# A nanobody against a retroviral-type aspartyl protease

The target is a retroviral-type aspartyl protease from Thermoproteota, or possibly one domain of it. The site spans a pair of loops, the neighboring strands, and a helix bearing both basic and hydrophobic side chains.

Target sequence: MTLVRARVEIHGTKKQVTATALVGTGATLTLIDREVADEIGVKYTGRKIKLVVADGHELPSELAIVDKVVIEGEELPQAHIAVTEFPQKLRQRLETLQLCTWCIIGATTLETLELTPNPKTGKLEKTQALLL

Starting nanobody: EVQLVESGGGLVQPGGSLRLSCAASGRTSSIDVLGWFRQAPGQEREFVALIYLILDFTDYSDSAKGRFTISRDNAKNTVYLQMNSLKPEDTGVYFCAAAEGLFVPPKYWGQGTQVTVSS

In silico complex, binder last:
Amino acid sequence: MTLVRARVEIHGTKKQVTATALVGTGATLTLIDREVADEIGVKYTGRKIKLVVADGHELPSELAIVDKVVIEGEELPQAHIAVTEFPQKLRQRLETLQLCTWCIIGATTLETLELTPNPKTGKLEKTQALLL
Amino acid sequence: EVQLVESGGGLVQPGGSLRLSCAASGRTSSIDVLGWFRQAPGQEREFVALIYLILDFTDYSDSAKGRFTISRDNAKNTVYLQMNSLKPEDTGVYFCAAAEGLFVPPKYWGQGTQVTVSS
Repeated sequence: MTLVRARVEIHGTKKQVTATALVGTGATLTLIDREVADEIGVKYTGRKIKLVVADGHELPSELAIVDKVVIEGEELPQAHIAVTEFPQKLRQRLETLQLCTWCIIGATTLETLELTPNPKTGKLEKTQALLL
Repeated sequence: EVQLVESGGGLVQPGGSLRLSCAASGRTSSIDVLGWFRQAPGQEREFVALIYLILDFTDYSDSAKGRFTISRDNAKNTVYLQMNSLKPEDTGVYFCAAAEGLFVPPKYWGQGTQVTVSS
């Protein structure tokens, strides 16, 4: 089984960033580190989100909107994301795996873009939609 | 539904060792994190050790570092906690726990296994 990773572009109000990111392992919203979110400029909604890491610690987080998320060429304008502070141990592990340390692609972003992770290939695949 | 069953608890002298096992069954493909929490009488449940399955790394509480080792056997869907140099402060009920993501609390819990460290 291979980690699922994908190319992501995050377009903020000030600038954009591009990297190869871990595809969400249970994260509902796409997560962006606070330092990068502030650097690129995001629209904070004022809605707080409580993220809890598996060891039980809470990470204060806030719902925000970025101008656009692009994943493997699929564009999602005005995307909802969660801004949080990534734990240092997670950042170190992501860096060792040559993955970006500031973004994890979440399930709702993938579902909206009709993308499905494939753990056998480590890549995203287009979900076949049923048109009834 | 994921079911977690712990085993391996018992009574041991200070300085001794125990190996706990946690067998996971059911729809385990959704589990991203497995590990151990413990609860002493009158205290809140606390983190001991976690293994992040997809990221393939481990994390330990300060009290566990250097004495405890978490490991897994993917073929058997089993996680182990090797506890060495046990102290009376390690006494408590040890729970296996599983989370369906990196930033979510554990969703599934075992029934617990008692570890008692005393002379």

Nothing here has been measured: the structures and all effects on binding are a model's predictions. Numbering is sequential along each chain, with no antibody scheme, and CDR1, CDR2 and CDR3 are the nanobody's binding loops. Each trial replaces binder residues in the parent, the best design so far.

## The rim and the hydrophobic patch

Trial 1 puts lysine in place of Asp32, which rests against the target's Thr25, and valine in place of Ile54, which lies on the target's Leu3. The calculation disfavors the pair, so the parent stands. Val54 still reaches Leu3, but Lys32 finds no lasting partner. Losing the Thr25 contact or shortening the isoleucine may outweigh the contacts gained elsewhere.

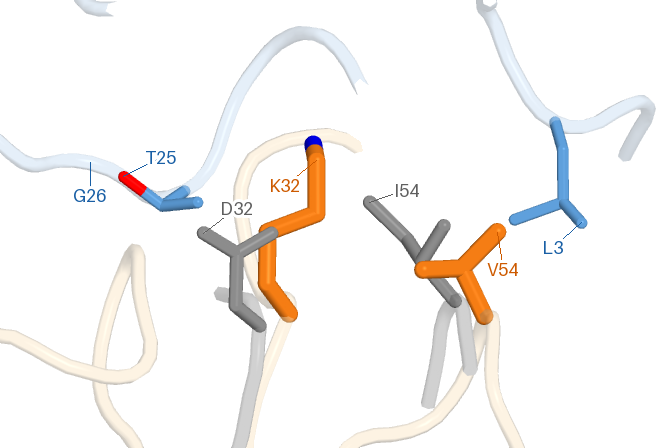
Valine for Ile54 and lysine for Asp32 near the target's Leu3, Thr25 and Gly26, with old side chains gray, new ones orange and target residues blue. Here and below, any dashes link polar atoms that lie close in one sampled model; the text counts only contacts that most of the models share.

Trial 2 tries tryptophan in place of Phe57, which leans on the target's Arg93, and methionine in place of Phe103, which fills a hydrophobic patch including the target's Leu31, Val53, Leu90 and Ile104. This design is favored and becomes the parent. Trp57 lies against both Lys89 and Arg93 of the target, while the binder's Leu55 and Tyr60 gain contacts with that helix. Met103 keeps Leu31, Val53 and Ile104 but touches less than phenylalanine did. A broad indole suits long basic side chains, which may explain the gain, though neither replacement is tested alone.

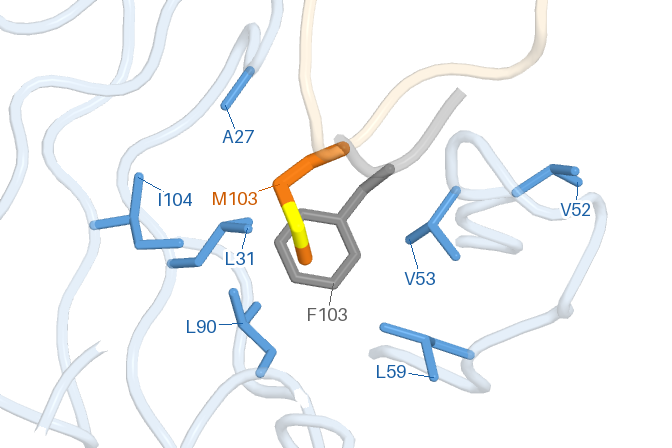
Methionine for Phe103 among the target's Leu31, Val53, Leu90 and Ile104.

## Around the target's loops

In trial 3, glycine goes in place of Asp56, whose backbone hydrogen-bonds to the target's Arg93, and alanine in place of Leu102, whose backbone pairs with the target's Thr25 and Ala54. The result is strongly disfavored, and the model cannot place the binder reliably. Both replacements remove side-chain bulk and might loosen the loops that present those bonds.

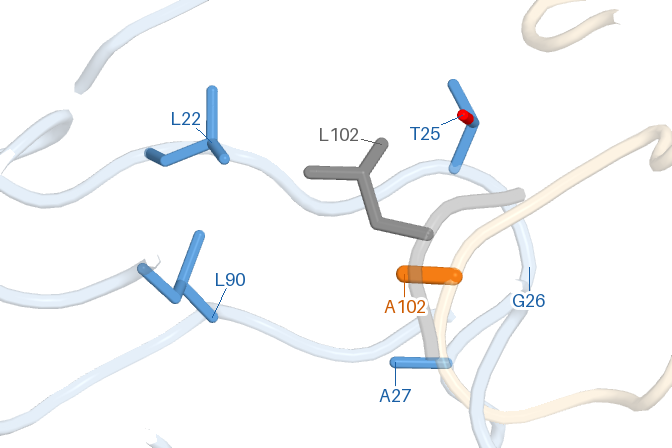
Alanine for Leu102, laid onto the parent's pose, near the target's Thr25, Gly26 and Leu90.

Trial 4 has glutamate in place of Asp59, which forms a salt bridge with the target's Lys89 while sitting near the like-charged target Asp55. It also has asparagine in place of Gly101, which grazes the target's Thr25, Gly26 and Ala54. The calculation heavily disfavors this pair and gives no dependable pose. Glutamate keeps the charge but lengthens the reach, and asparagine adds a side chain where there may be little room.

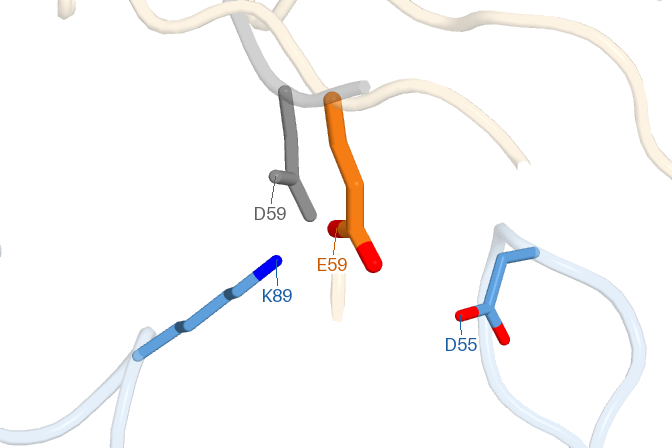
Glutamate for Asp59 beside the target's Asp55 and Lys89.

Trial 5 places leucine in place of that same Gly101 and also of Val104, which touches the target's Gly26 and pairs its backbone with the target's Ala54. It too is disfavored by a wide margin, with the binder's position uncertain. Extra bulk may keep CDR3 from coming close enough for backbone pairing.

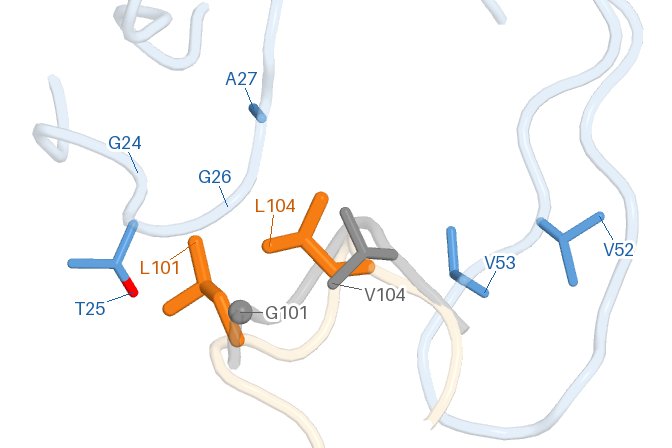
Leucines for Val104 and Gly101, laid onto the parent's pose, near the target's Gly24 to Ala27, Val52 and Val53.

## The helix face and the CDR3 backbone

Trial 6 uses phenylalanine in place of Trp57, the ring on the target's Lys89 and Arg93, and threonine in place of Val104, next to the target's Gly26 and Ala54. The calculation strongly disfavors it. Thr104 preserves valine's contacts, but Phe57 loses Lys89, and the binder's Leu55, Asp56 and Tyr60 each lose a contact with the helix. The smaller ring is the likelier cause.

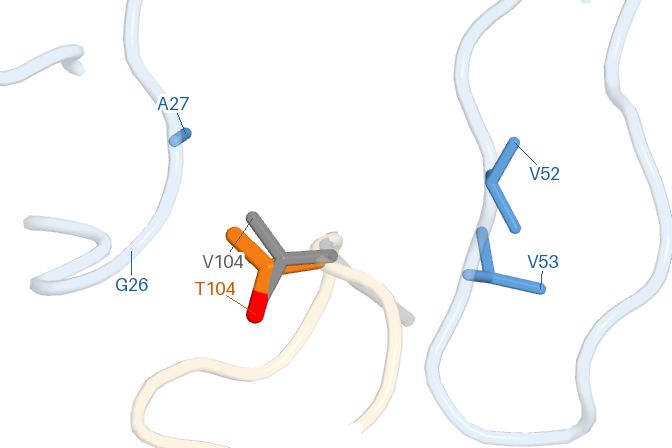
Threonine for Val104 near the target's Gly26, Ala27, Val52 and Val53.

Trial 7 repeats threonine in place of Val104, now with histidine in place of Asp56, the backbone partner of the target's Arg93. This combination is favored, and both replacements pass into the parent. Each keeps the old contacts, and the binder's Leu102 now reaches the target's Leu90. The contacts say little more about the gain. Since threonine is acceptable here, suspicion for trial 6 falls more firmly on Phe57.

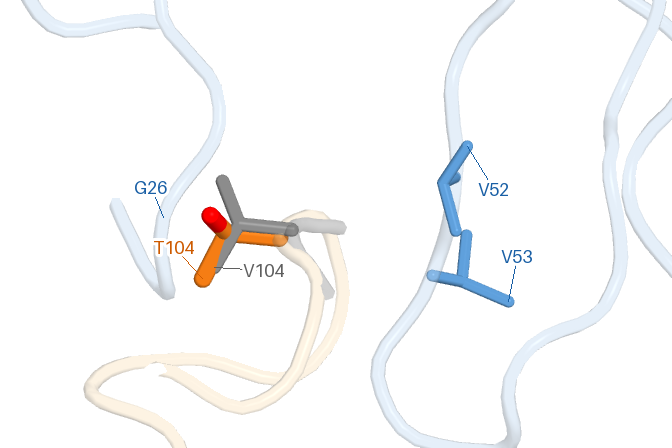
Threonine for Val104 beside the target's Gly26, Val52 and Val53.

Trial 8 introduces isoleucine in place of Leu55, which contacts the target's Arg93 and Leu97, and tyrosine in place of Gly101, at the edge of the target's Thr25 loop. The design is sharply disfavored. Ile55 adds the target's Leu22, and Tyr101 spreads over Thr25, Gly26 and Ala27. However, the binder's Met103 loses the target's Ala27 and Ile104, and Thr104 comes off Gly26. The tyrosine may win its contacts by displacing its neighbors.

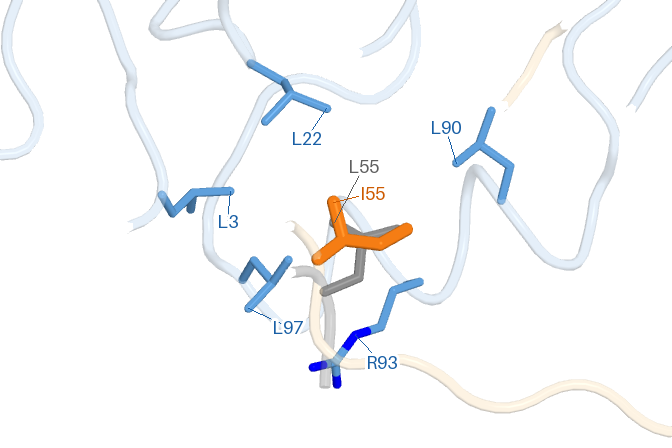
Isoleucine for Leu55 among the target's Leu3, Leu22, Arg93 and Leu97.

Trial 9 sets phenylalanine in place of Leu50, which covers the target's Ala54 and Asp55, and asparagine in place of Thr104, against the target's Gly26. The calculation disfavors this by a large margin. Asn104 adds a hydrogen bond to the Gly26 backbone and Phe50 keeps leucine's partners, but the binder's Met103 trades the target's Ile104 for Gly26. Perhaps the larger ring shifts how the binder sits.

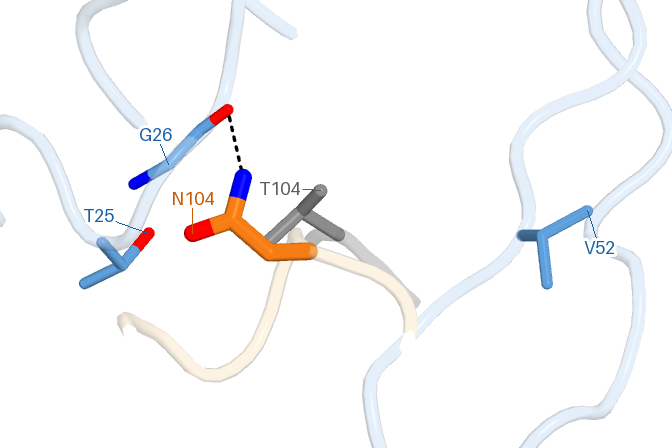
Asparagine for Thr104 near the target's Thr25, Gly26 and Val52.

Trial 10 again takes asparagine in place of Thr104, together with glycine in place of His56, whose backbone bonds to the target's Arg93. The calculation favors this design, making it the parent. Asn104 again bonds to the Gly26 backbone, a natural partner for its amide. Gly56 makes no stable contact, but its flexibility may let CDR2 resettle. The binder's Trp57 leaves Lys89 for the target's Leu90 and Leu97, its Leu55 gives up the Arg93 bond and meets Leu3, and its Asp59 is no longer close to the target's Asp55. In hindsight, Phe50 looks the more probable liability in trial 9, and Ala102 in trial 3.

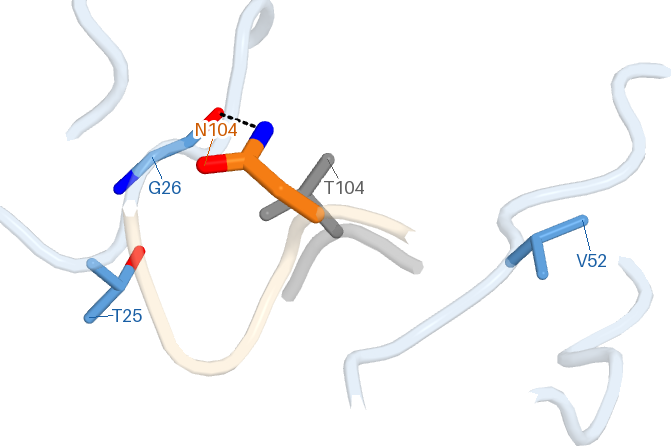
Asparagine for Thr104 with the target's Thr25, Gly26 and Val52.

## The flanks of CDR2 and CDR3

Trial 11 puts tyrosine in place of Leu55, now on the target's Leu3, and serine in place of Pro106, which rests on the target's Ala54. These replacements are strongly disfavored. Ser106 hydrogen-bonds to the Ala54 backbone, but Tyr55 only brushes Leu3 and Leu97. The binder's Leu102 loses its own bond to Ala54, and Trp57 loses the target's Leu90. One new bond apparently cannot repay poorer packing and the loss of proline's rigidity.

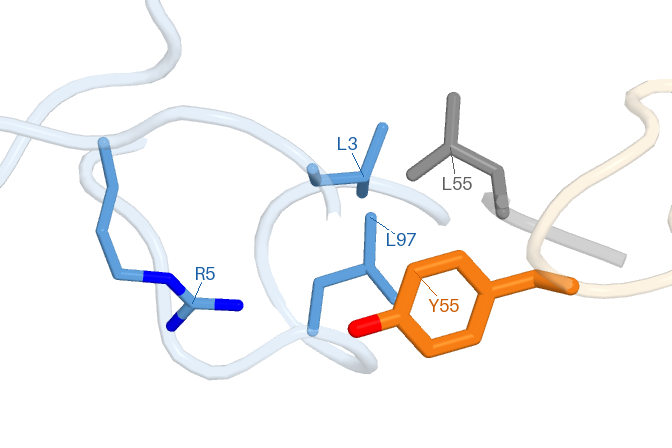
Tyrosine for Leu55 near the target's Leu3, Arg5 and Leu97, with the parent laid onto the new pose.

Trial 12 combines valine in place of Asn104, the partner of the target's Gly26, with alanine in place of Pro106, on the target's Ala54. The calculation disfavors it heavily and settles on no trustworthy pose. Valine cannot make the amide's hydrogen bond, yet it served in earlier parents, so losing the proline may matter more.

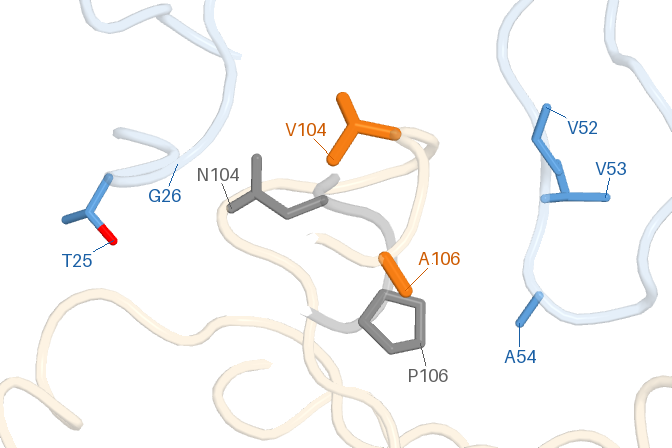
Valine for Asn104 and alanine for Pro106 near the target's Gly26, Val52 and Ala54.

Trial 13 has leucine in place of both Ile54, now against the target's Met1, and Gly101, which skims the target's Thr25 and Ala54. It is greatly disfavored, and the pose is unresolved. Every replacement of Gly101 has accompanied a large predicted loss, suggesting a need for glycine's small size or backbone freedom, although a second replacement is always present.

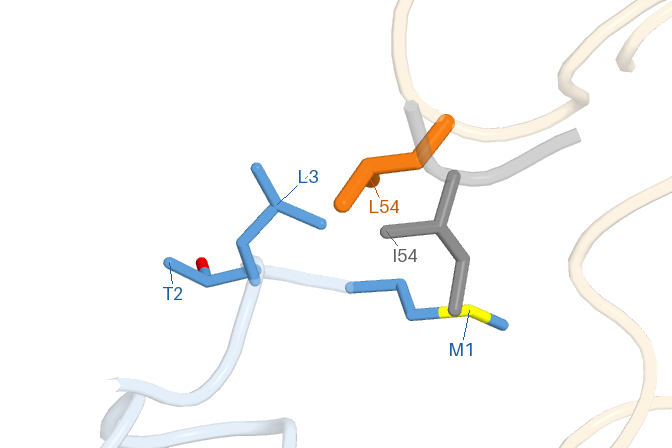
Leucine for Ile54 beside the target's Met1, Thr2 and Leu3.

Trial 14 tries leucine in place of Tyr52, which only just reaches the target's Ala54, and glutamine in place of Asn104, bonded to the target's Gly26 and Ala54. This pair is also strongly disfavored. Gln104 retains those bonds and adds one to the target's Thr28, while Leu52 makes no steady contact. The binder's Leu102 and Met103 each lose a contact with Thr25, and Trp57 loses Leu90. The longer amide may nudge CDR3 aside, or the tyrosine may have braced the loops.

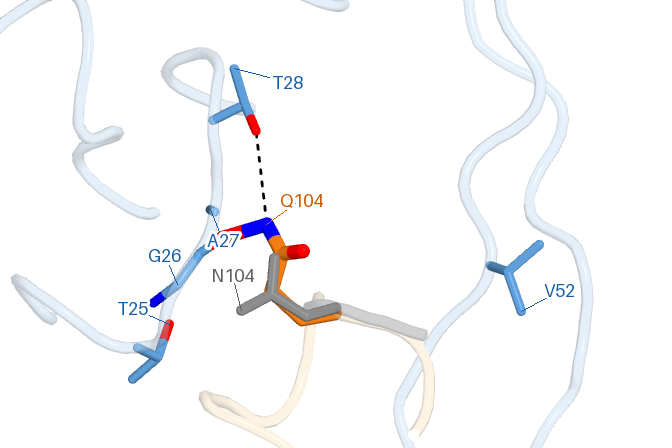
Glutamine for Asn104 near the target's Thr25, Gly26 and Thr28.

Trial 15 places lysine in place of the lightly engaged Tyr52 and of Pro105, which lies on the target's Val52. The calculation disfavors the design by a wide margin and cannot position it with confidence. Flexible, charged side chains are probably poor substitutes for rings beside this nonpolar stretch.

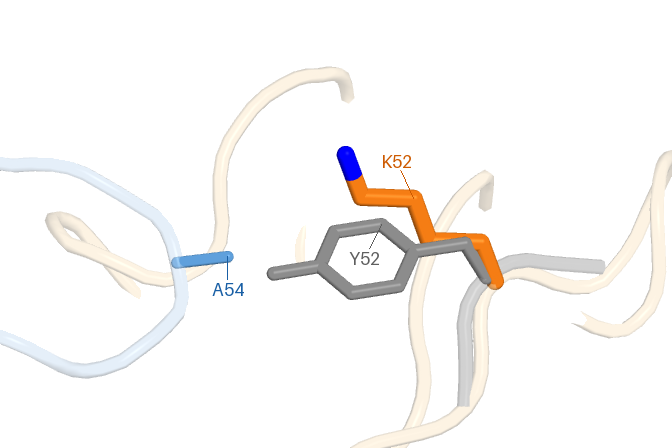
Lysine for Tyr52, laid onto the parent's pose, near the target's Ala54.

## What this target wants

The best design is that of trial 10, with Gly56, Trp57, Met103 and Asn104. The calculation favors it greatly over the start and is confident in its interface.

Final nanobody: EVQLVESGGGLVQPGGSLRLSCAASGRTSSIDVLGWFRQAPGQEREFVALIYLILGWTDYSDSAKGRFTISRDNAKNTVYLQMNSLKPEDTGVYFCAAAEGLMNPPKYWGQGTQVTVSS

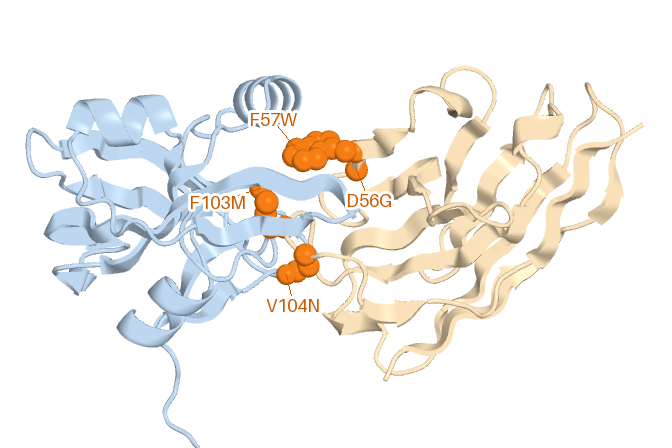
The final complex, with the target pale blue, the binder pale orange and the side chains that differ from the start as orange spheres.

The predictions favor a CDR3 whose residues 102 to 104 pair their backbone with the target's Thr25 and Ala54. They favor leucine at binder position 102, a flexible hydrophobic side chain at 103 against the target's Ala27 and Leu31, and a short amide at 104 for the Gly26 backbone. Gly101 and the prolines at 105 and 106 appear to shape this stretch.

On the target's helix, the predictions favor a large aromatic at binder position 57, covering Leu90, Arg93 and Leu97, and aspartate at 59, forming salt bridges with Lys89 and Arg93. Position 56 needs no side chain. The binder's aliphatic Ile54 and Leu55 cover the target's Met1 and Leu3, while its Val33, Phe37, Phe47 and Leu50 enclose the target's Ala54 and Asp55.

The calculation disfavors designs that add a side chain at 101, enlarge Leu50, shrink Trp57 or Leu102, or replace Tyr52 or either proline, though all of this rests on paired replacements. Above all, it warns against new contacts that come at the cost of CDR3's existing fit against the target's loops.